# Reworking an Antibody Fv Interface on a DUF4314 Domain-Containing Protein

The target is a DUF4314 domain-containing protein from a Deltaproteobacteria bacterium; the stretch used here may be one domain of it.

Target sequence: MIDVSLKGVRCRAAQEIPDIDGTIGAATEGTIAYELEGEGGQLVNVCWDDGTRSLVSSEEIVITDAVTWQ

The binder is an antibody Fv, a heavy variable domain (H:) paired with a light one (L:).

Starting design: VH: QVQLVQSGAEVKKPGSSVKVSCKASGYTSTRYIIHWVRQAPGQGLEWIGWIYVYRGATEYNEKFKGKATITADESTNTAYMELSSLRSEDTAVYYCARRSQRNFLDYWGQGTLVTVSS VL: DIQMTQSPSTLSASVGDRVTITCRSSQSLTFNGGNNFLEWYQQKPGKAPKLLIYKASNLQSGVPARFSGSGSGTEFTLTISSLQPDDFATYYCFQDAGSPYTFGQGTKVEVK

Computed backbone of the complex, before any changes:
């Protein structure tokens, strides 16, 4: 089984992500802080490189880090 | 311009339930998080849980699982917290607060006093 | 769980004093790239908390410059450089680095 923990994994926004204080631009880079299983699928908390954070769906990001392969 | 307005104070008997509302106004997006925090009389702040209004995803402090149920209605921009099986130790002011992208918990509701007495 | 311990629990001070409040966590609150998941809140009786400092050291808009925050890892401080009458209140640190999110027990700053 592949380790499904994504804490510390690098990612980027796959698309513009609307937020209450503006929009997270496509290709904005960040690091996953933690995962959460919510109604309607998995969500991730991303700490963007500018220090802001968002809770987004996994479809809204692309993993850019090397992950442990099993 | 962003405001969180909570429902009014409640007096409840032990064993009953209460549903506190938190209506957000001043924006149209549902992509925000509402946290619930309680403060018992003379005590500090205690985190209960949060809801991501857009998807309805929730996370709870384990202490409040089974006690609190957090929901939201996207169409009215309103979050709710229901407390069940009320006991006297549930007497507290309950706050909702919004997480913003740059300022954590930067908008707070006015608080809702829930009093549980026999 | 991440325990958050503030010291002192109560602080008596006079207008003009330099006030320092310490918050210690049982686990590091520093995340990738030096981001500290630590906030400071001020609360006056009968009022909701008000955000003062986010990410340990960033001053919230509208908060007087006499407030500052510092620290990383497991130890953080809130400093009021010259206490004013409006600053008599209770102060809380808050972490959202790990669930459950937790507040410190609070520090009451009161008139000496």
């Amino acid at each position: 089984m592949i380790d499904v923990s994504l804490k510390g994994v690098r990612c980027r926004a796959a698309q513009e992500i609307p937020d209450i204080d503006g929009t997270i631009g496509a290709a904005t880079e960040g690091t996953i802080a933690y995962e959460l299983e919510g109604e309607g699928g998995q969500l991730v908390n991303v700490c963007w490189d500018d220090g802001t954070r968002s809770l987004v769906s996994s479809e809204e990001i692309v993993i850019t880090d090397a992950v442990t392969w099993q | 311009q962003v405001q969180l307005v909570q429902s009014g104070a409640e007096v409840k008997k032990p064993g009953s339930s209460v549903k506190v509302s938190c209506k957000a106004s001043g924006y149209t997006s549902t992509r925000y998080i509402i946290h619930w925090v309680r403060q018992a009389p003379g005590q500090g702040l205690e985190w209960i849980g949060w809801i991501y209004v857009y998807r309805g995803a929730t996370e709870y402090n384990e202490k409040f699982k089974g006690k609190a149920t957090i929901t939201a209605d996207e169409s009215t921009n309103t979050a709710y917290m229901e407390l069940s099986s009320l006991r006297s130790e549930d007497t507290a002011v309950y706050y909702c607060a919004r997480r913003s992208q740059r300022n954590f918990l930067d908008y707070w509701g006015q608080g809702t006093l829930v009093t549980v007495s026999s | 769980d991440i325990q958050m311990t503030q010291s002192p629990s109560t602080l008596s001070a006079s207008v003009g004093d330099r006030v320092t409040i310490t918050c210690r966590s049982s686990q590091s609150l520093t995340f990738n790239g030096g981001n500290n998941f630590l906030e400071w809140y001020q609360q006056k009786p009968g009022k909701a908390p008000k955000l003062l400092i986010y990410k340990a050291s960033n001053l919230q808009s509208g908060v007087p410059a006499r407030f500052s925050g510092s620290g990383s890892g497991t130890e953080f401080t809130l400093t009021i450089s010259s206490l004013q009458p409006d600053d008599f209140a209770t102060y809380y640190c808050f972490q959202d680095a790990g669930s459950p999110y937790t507040f410190g027990q609070g520090t009451k700053v009161e008139v000496k």

Residues are numbered sequentially along each chain, not by an antibody numbering scheme. Every structure and every effect on binding described here is computed, not measured at the bench.

In the starting pose, the heavy chain covers most of the site. From CDR-H1, H:Y27 and H:Y32 rest against target I20, H:R31 pairs with target E60, and H:I33 meets target L55. CDR-H2 lays H:W50, H:Y52 and H:R55 over a greasy patch formed by target L36, L43 and L55. CDR-H3 brings H:R98 and H:S100 to target D21, and H:Q101 to target D19. The light chain holds the other side: L:F31 sits among target T31, I32, A33 and C47, while L:D96 forms a salt bridge with target R53.

Each candidate below changes the template, meaning the best design so far. An edit is carried forward only when its candidate becomes the new template.

## N to L at position L:32

This candidate swaps a polar CDR-L1 side chain for a greasy one, and affinity is expected to stay about the same. L:N32 makes only slight contact with target R10 and T31; L:L32 settles more firmly against T31. The extra contact probably buys little because T31 is small and partly polar. The template is unchanged.

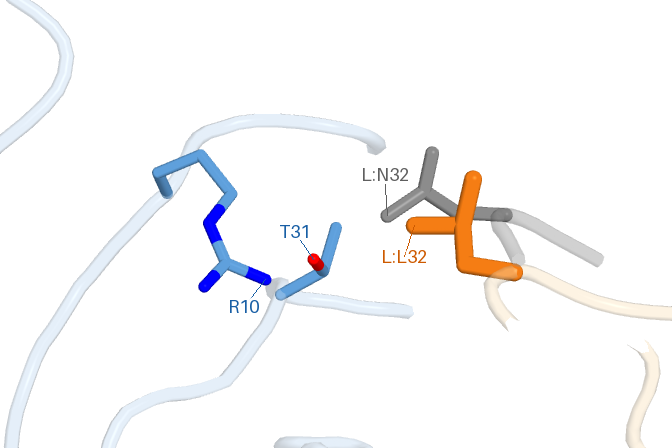
N to L at position L:32, with the old side chain in gray, the new one in orange and target R10 and T31 in blue. Here and below, any dashes link polar atoms that lie close in one sampled model; the discussion ignores those that don't recur across predictions.

## R to H at position H:55 and D to N at position L:96

One edit falls in CDR-H2, the other in CDR-L3. Together they are expected to reduce affinity, and the template stands. H:R55 had rested on target L43, and L:D96 had bonded to target R53 through both its backbone and its charge. The model gives no trustworthy placement for the new side chains. Asparagine has no charge with which to answer R53, a likely part of the loss, but the two edits are not separated.

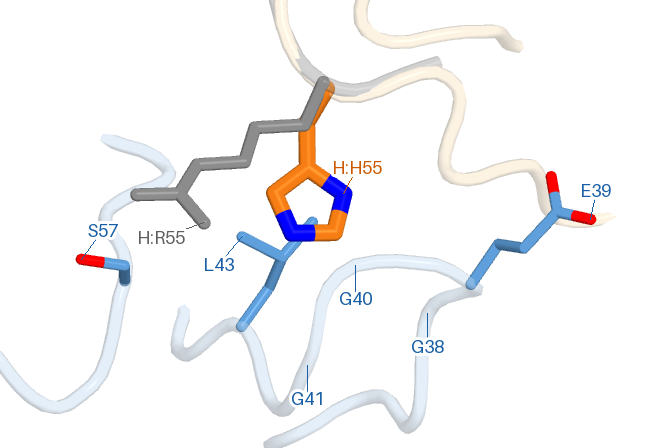
R to H at position H:55, drawn with target G38, E39, G40, G41, L43 and S57.

## Y to W at position H:52

Here a CDR-H2 tyrosine becomes the larger tryptophan. The change is expected to leave affinity essentially level, so the template keeps its tyrosine. Both side chains lie against target L43 and L55. One aromatic ring seems able to stand in for the other in this setting.

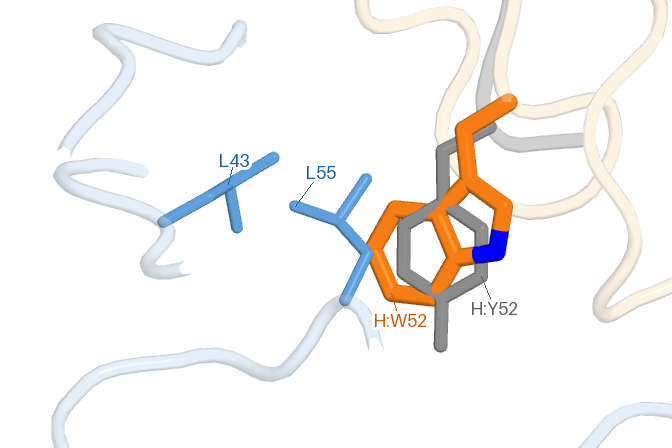
Y to W at position H:52, beside target L43 and L55.

## I to Y at position H:33

This single CDR-H1 edit is expected to enhance affinity, and the candidate becomes the new template. Both I and Y pack on target L55, so the direct contact looks much alike; the broader aromatic ring may simply cover L55 better. Nearby, H:Y54 now reaches target L43, and H:R55 gains a backbone-to-backbone hydrogen bond with target G40. The light chain pays something: L:F31 and L:F37 leave target C47, and L:Y101 loses its hydrogen bond to target Y34.

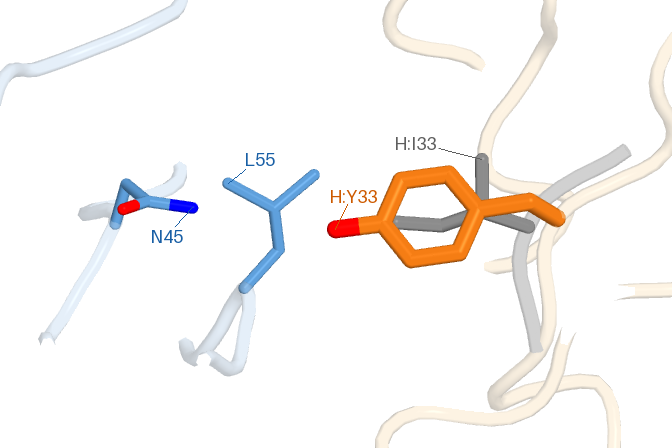
I to Y at position H:33, beside target N45 and L55.

## S to V at position H:29, R to W at position H:98 and R to Y at position H:102

With one edit in CDR-H1 and two in CDR-H3, this candidate is expected to reduce affinity and is set aside. H:S29 had touched target I20, and H:R98 had paired with target D21; neither replacement keeps a steady contact. H:Y102 does gain a hold on target T52. The whole pose moves, and the salt bridge to target E60 passes from H:R31 to H:R55. Giving up a positive charge opposite D21 is a plausible cost, though the three edits cannot be told apart.

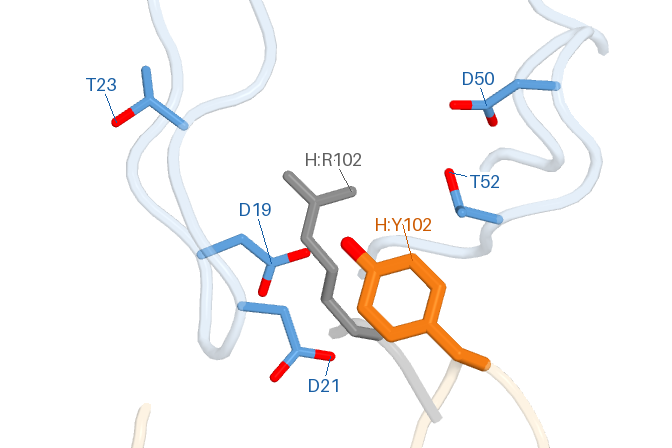
R to Y at position H:102, with target D19, D21, T23, D50 and T52.

## S to N at position H:100

A small polar CDR-H3 residue becomes a slightly larger polar one. Affinity is expected to hold about steady, and the template is retained. H:S100 hydrogen-bonds to target D21, whereas H:N100 only grazes I20 and D21. H:Q101 also lets go of target S54. These losses would suggest a weaker design, so the contacts do not explain the even result.

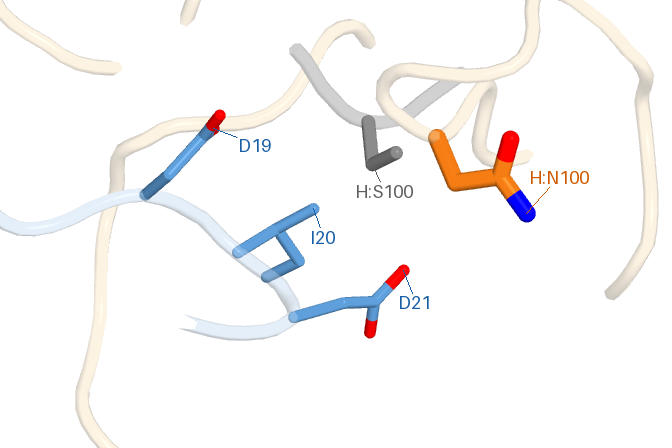
S to N at position H:100, near target D19, I20 and D21.

## Y to H at position H:52, Y to T at position H:54 and S to N at position H:100

Two CDR-H2 tyrosines change here alongside the CDR-H3 serine. The set is expected to reduce affinity sharply, and the template stays put. In the template, H:Y52 packs on target L55 and hydrogen-bonds to its backbone, and H:Y54 covers target L43. None of the three new residues is placed reliably. Removing two aromatic rings from a greasy patch probably hurts. The asparagine was about neutral alone, which points toward the tyrosine edits without saying which matters more.

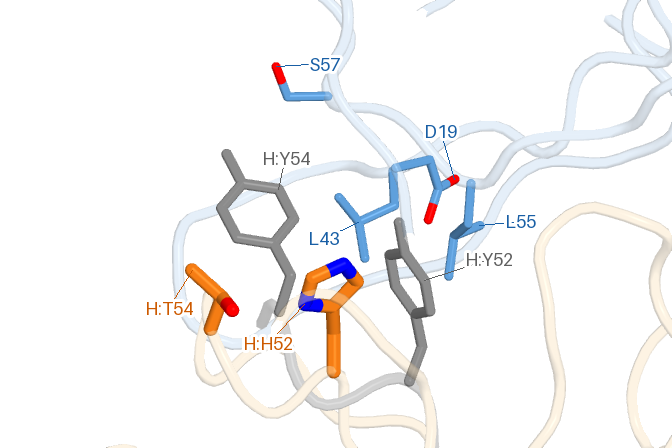
Y to H at position H:52 and Y to T at position H:54, with target D19, L43, L55 and S57.

## Y to V at position H:27 and N to Y at position H:103

A CDR-H1 tyrosine shrinks while a CDR-H3 asparagine grows. The pair is expected to reduce affinity, leaving the template as it was. H:V27 still touches target I20, and H:Y103 gains target T52, where H:N103 had only brushed R53. Elsewhere, H:S29 leaves I20, H:Y54 leaves target L43, and H:R55 loses its backbone bond with G40. Valine offers less surface to I20 than tyrosine, one possible cause among these changes.

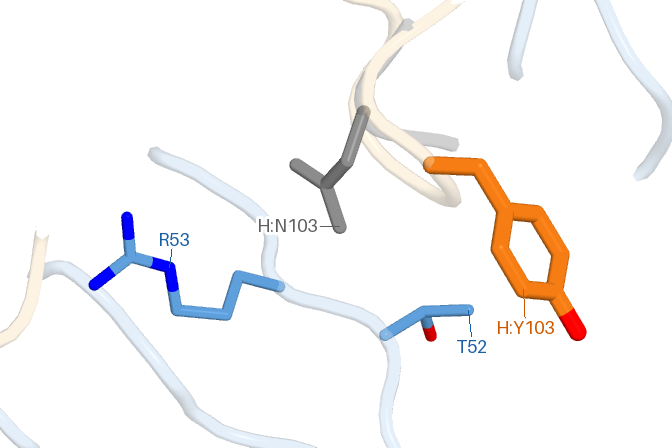
N to Y at position H:103, beside target T52 and R53.

## Q to L at position H:101 and R to H at position H:102

Both edits sit side by side in CDR-H3, and together they are expected to reduce affinity. The template is not replaced. H:Q101 had packed on target D19 and S54 and hydrogen-bonded to S54. H:L101 touches D19, D21 and T52, and its backbone bonds to D21, while H:H102 packs on T52. There are more contacts, yet a worse result; a greasy leucine among acidic and polar residues may be a poor chemical match.

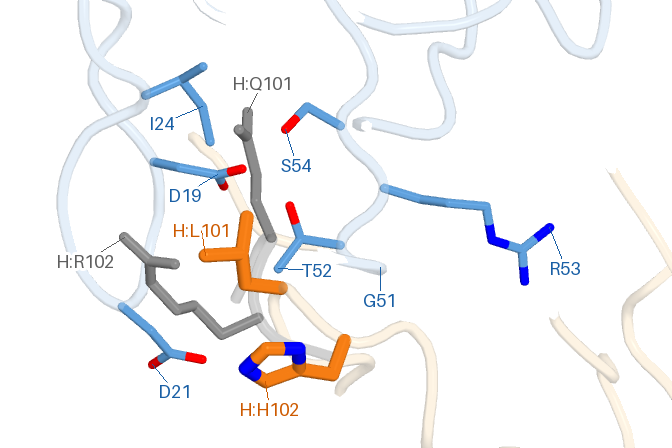
Q to L at position H:101 and R to H at position H:102, with target D19, D21, I24, G51, T52, R53 and S54.

## A to Y at position H:57

This lone CDR-H2 edit puts a bulky ring in place of a methyl group, and it is expected to reduce affinity. The template keeps its alanine. H:A57 packs on target L36; H:Y57 reaches G40 and L43 instead, and the pose shifts. H:R31 then loses its salt bridge with target E60, and H:Y52 loses L55. The likeliest reading is that tyrosine is too large for this spot.

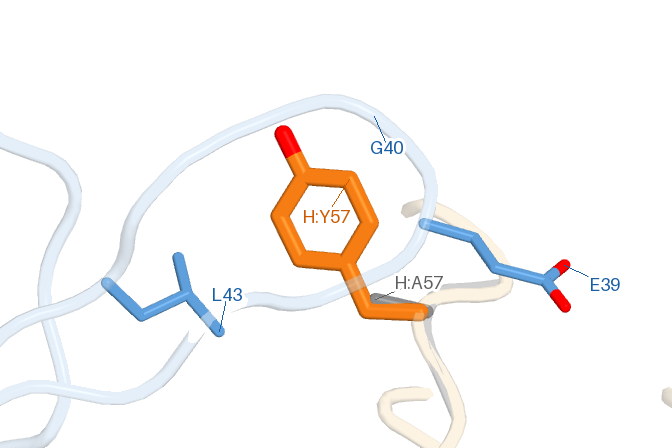
A to Y at position H:57, the old binder laid onto the new pose, with target E39, G40 and L43.

## Y to M at position H:52 and F to Y at position L:37

One edit removes an aromatic ring from CDR-H2; the other adds a hydroxyl in CDR-L1. Reduced affinity is expected, so neither is kept. H:M52 still packs on target L55 but loses the hydrogen bond to its backbone. L:Y37 trades target R53 for C47. Around them, H:Y54 leaves L43, and the salt bridge to E60 moves from H:R31 to H:R55. Methionine cannot replace the bond tyrosine's hydroxyl allowed, which may contribute, but the light-chain edit is not ruled out.

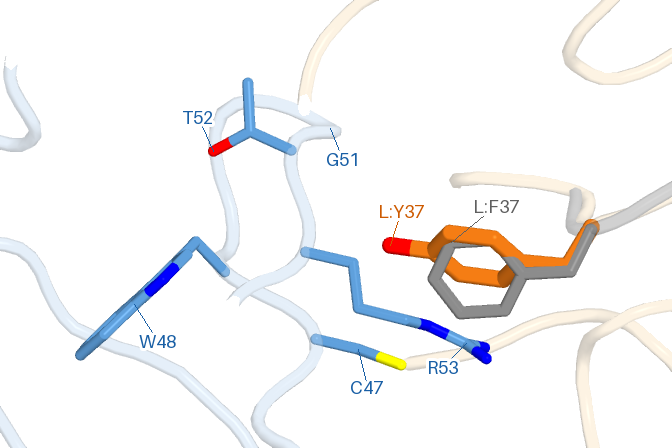
F to Y at position L:37, the old binder laid onto the new pose, with target C47, W48, G51, T52 and R53.

## R to L at position H:31 and R to H at position H:98

Two heavy-chain arginines go at once, and affinity is expected to fall steeply. The template retains both. H:R31 had paired with target E60 and packed on P18; H:R98 had paired with D21 and packed on I20. Neither new residue has a dependable position. Leucine has no charge and histidine carries little at neutral pH, so the acidic residues probably lose their partners. How the damage divides between the edits is unknown.

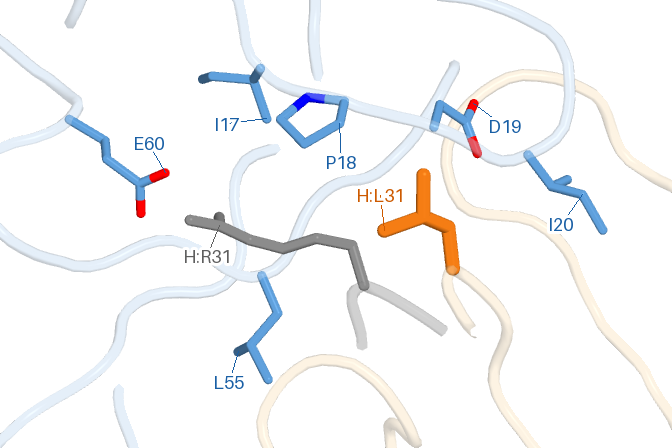
R to L at position H:31, with target I17, P18, D19, I20, L55 and E60.

## Y to R at position H:33 and Y to L at position H:52

Both tyrosines that meet target L55 are replaced, and the candidate is expected to reduce affinity severely. It is not adopted. H:Y33 had packed on L55, while H:Y52 had both packed there and bonded to its backbone. The model cannot place either new side chain with confidence. A charged arginine is an unlikely partner for a leucine, though the loss belongs to the pair.

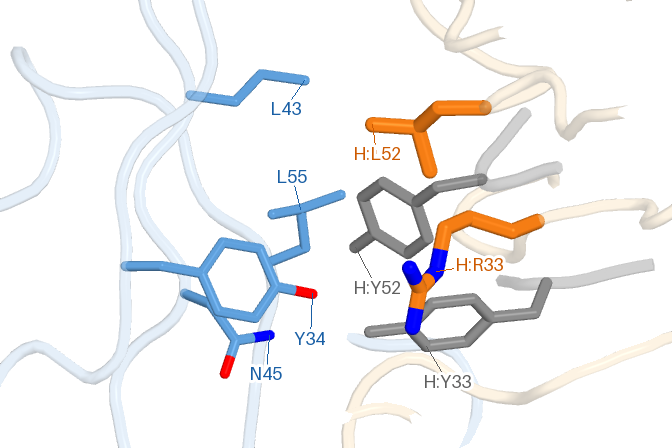
Y to R at position H:33 and Y to L at position H:52, with target Y34, L43, N45 and L55.

## Q to A at position H:101, N to W at position H:103 and N to T at position L:35

Two CDR-H3 edits join one in CDR-L1, with affinity expected to be reduced and the template kept. H:A101 loses the side-chain bond to target S54, although its backbone now bonds to D21 and R53. H:W103 packs on R53, and L:T35 has no steady contact. H:A57 also comes away from L36. Alanine's side chain cannot hydrogen-bond as glutamine's can, a possible factor, but no edit is isolated.

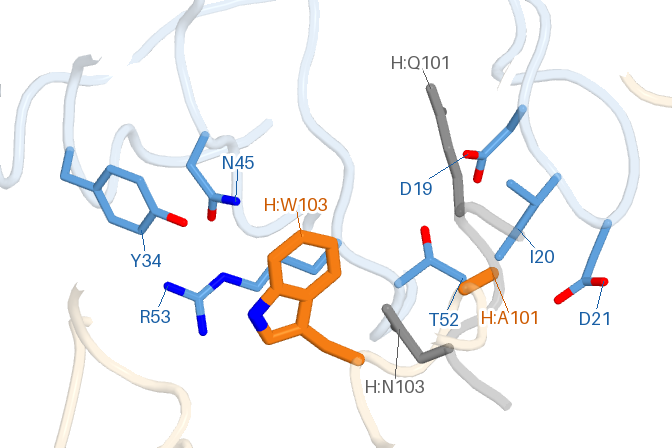
Q to A at position H:101 and N to W at position H:103, with target D19, I20, D21, Y34, N45, T52 and R53.

## Y to W at position H:52, with Y at H:33

The earlier tryptophan edit returns, now beside H:Y33. This time it is expected to reduce affinity, and tyrosine remains in the template. H:W52 packs on target L43 and L55 but gives up the hydrogen bond to the L55 backbone. The pose shifts, H:Y54 leaves L43, and H:R55 leaves G40, even as the light chain regains C47 and Y34. Two large rings side by side may crowd each other.

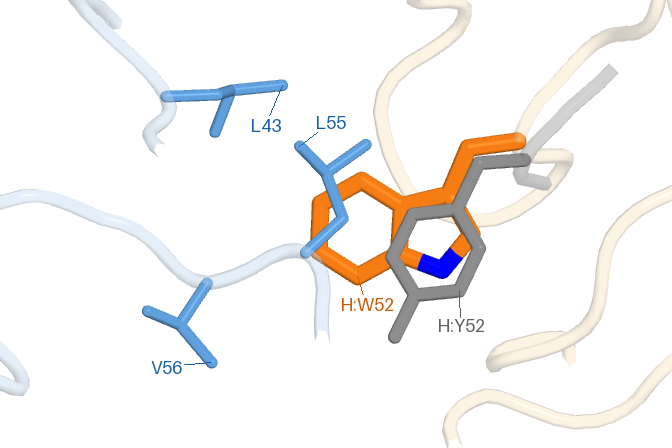
Y to W at position H:52, with target L43, L55 and V56.

## S to Q at position H:29, Y to L at position H:33 and Y to E at position H:52

Two CDR-H1 edits accompany one in CDR-H2, and the set is expected to reduce affinity. The template carries on unchanged. H:L33 still packs on target L55, but H:Q29 loses I20 and H:E52 has no steady contact at all. The pose moves, bringing L:F31 onto T31, A33 and C47 while H:Y54 leaves L43. A negative charge is a poor fit beside L55, which probably accounts for some of the loss.

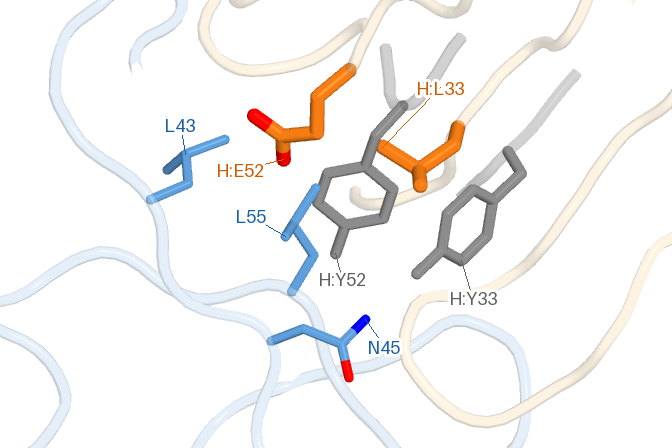
Y to L at position H:33 and Y to E at position H:52, with target L43, N45 and L55.

## Y to H at position H:52 and R to F at position H:55

These two CDR-H2 edits are expected to enhance affinity together, and both enter the new template. H:H52 still packs on target L55 but without the backbone bond. H:R55 had bonded to the backbone of target E39, G40 and Q42; H:F55 instead packs on L43, L55 and V56. A greasy ring probably suits those greasy neighbors better than a charged chain. H:Y33 also gains a hydrogen bond to N45, although H:W50 leaves L55 and H:Y54 leaves L43. The separate share of each edit is unknown.

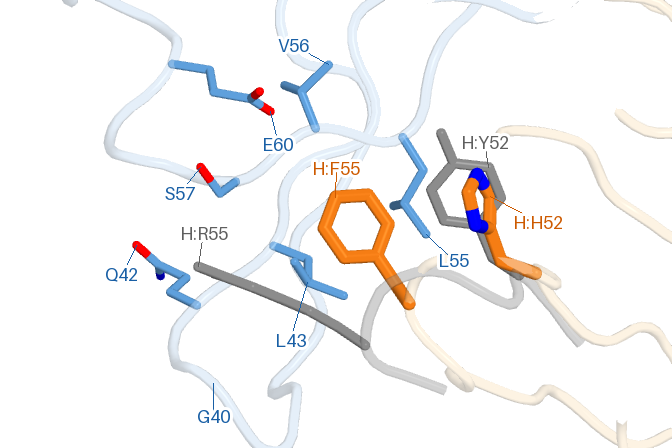
Y to H at position H:52 and R to F at position H:55, with target G40, Q42, L43, L55, V56, S57 and E60.

## S to D at position H:29, R to L at position H:99 and A to L at position L:97

The edits span CDR-H1, CDR-H3 and CDR-L3. As a set they are expected to enhance affinity, and all three are carried forward. H:D29 packs on target I20, which H:S29 had only grazed. H:R99 had sat near target R53, and the uncharged H:L99 probably relieves that repulsion. L:L97 adds a backbone hydrogen bond to R53, while L:D96 loses its salt bridge there. H:W50 returns to L55. The credit cannot be divided among the three.

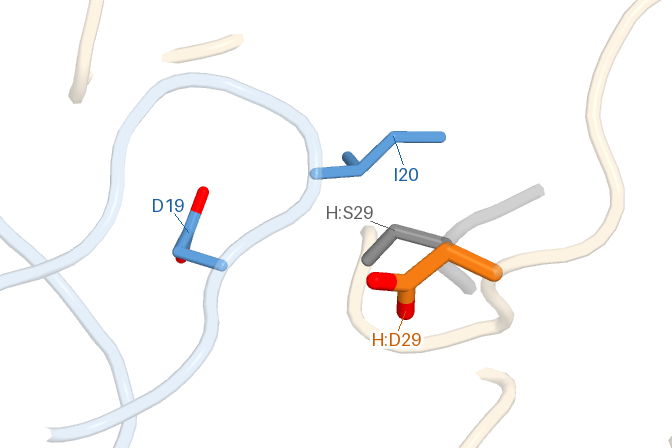
S to D at position H:29, beside target D19 and I20.

## The finished design

The last template is the overall best, and its affinity is expected to be greatly enhanced over the starting design. It carries D29, Y33, H52, F55 and L99 in the heavy chain and L97 in the light chain.

Final design: VH: QVQLVQSGAEVKKPGSSVKVSCKASGYTDTRYYIHWVRQAPGQGLEWIGWIHVYFGATEYNEKFKGKATITADESTNTAYMELSSLRSEDTAVYYCARLSQRNFLDYWGQGTLVTVSS VL: DIQMTQSPSTLSASVGDRVTITCRSSQSLTFNGGNNFLEWYQQKPGKAPKLLIYKASNLQSGVPARFSGSGSGTEFTLTISSLQPDDFATYYCFQDLGSPYTFGQGTKVEVK

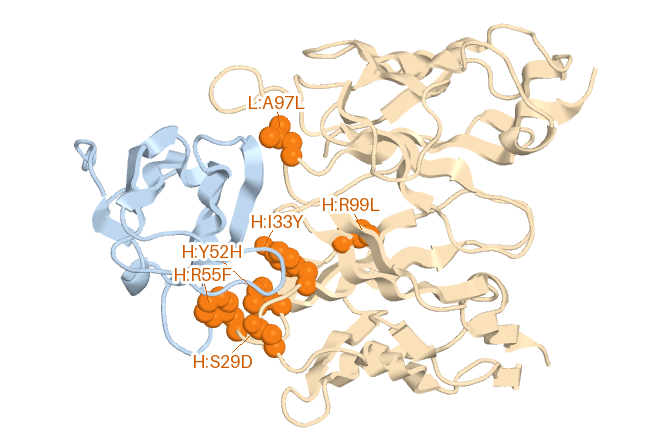
The whole final complex, with the target in pale blue, the binder in pale orange and the side chains that differ from the start as orange spheres.

Its modelled interface is confident. H:R102, a minor contact earlier, now forms a salt bridge with target D50 and hydrogen bonds to T52 and the backbone of G22 and T23.

## What this target wants from a binder

The predictions favor a binder that matches three kinds of surface. The first is the greasy strand patch around target L43, L55 and V56, which calls for aromatic side chains from CDR-H1 and CDR-H2. Tyrosine at H:33 has the clearest support, since it helped alone. Phenylalanine at H:55 looks favorable, but was seen only with histidine at H:52. Position H:52 depends on its neighbors: tryptophan was neutral beside I33 and unfavorable beside Y33, while histidine appeared in both a much weaker set and a stronger one. Small H:57 is worth keeping, because tyrosine there was unfavorable by itself.

The second is the acidic rim, target D21 and E60, which appears to want the positive charges of H:R98 and H:R31. Every set that removed either arginine fared worse, though never with a single edit. H:Q101 and H:R102 also deserve caution, as sets changing them lost ground. H:S100 tolerates asparagine.

The third is target R53. The predictions are consistent with keeping positive charge away from it at H:99 and keeping L:D96 close by, but both lessons come from combined edits. On the light chain, L:F31 fills the pocket near A33 and C47 in the final pose, and L:N32 can become leucine with little predicted effect.

Above all, avoid placing charge against L55, stripping arginines from the acidic rim, or assuming that an edit will behave the same once its neighbors have changed.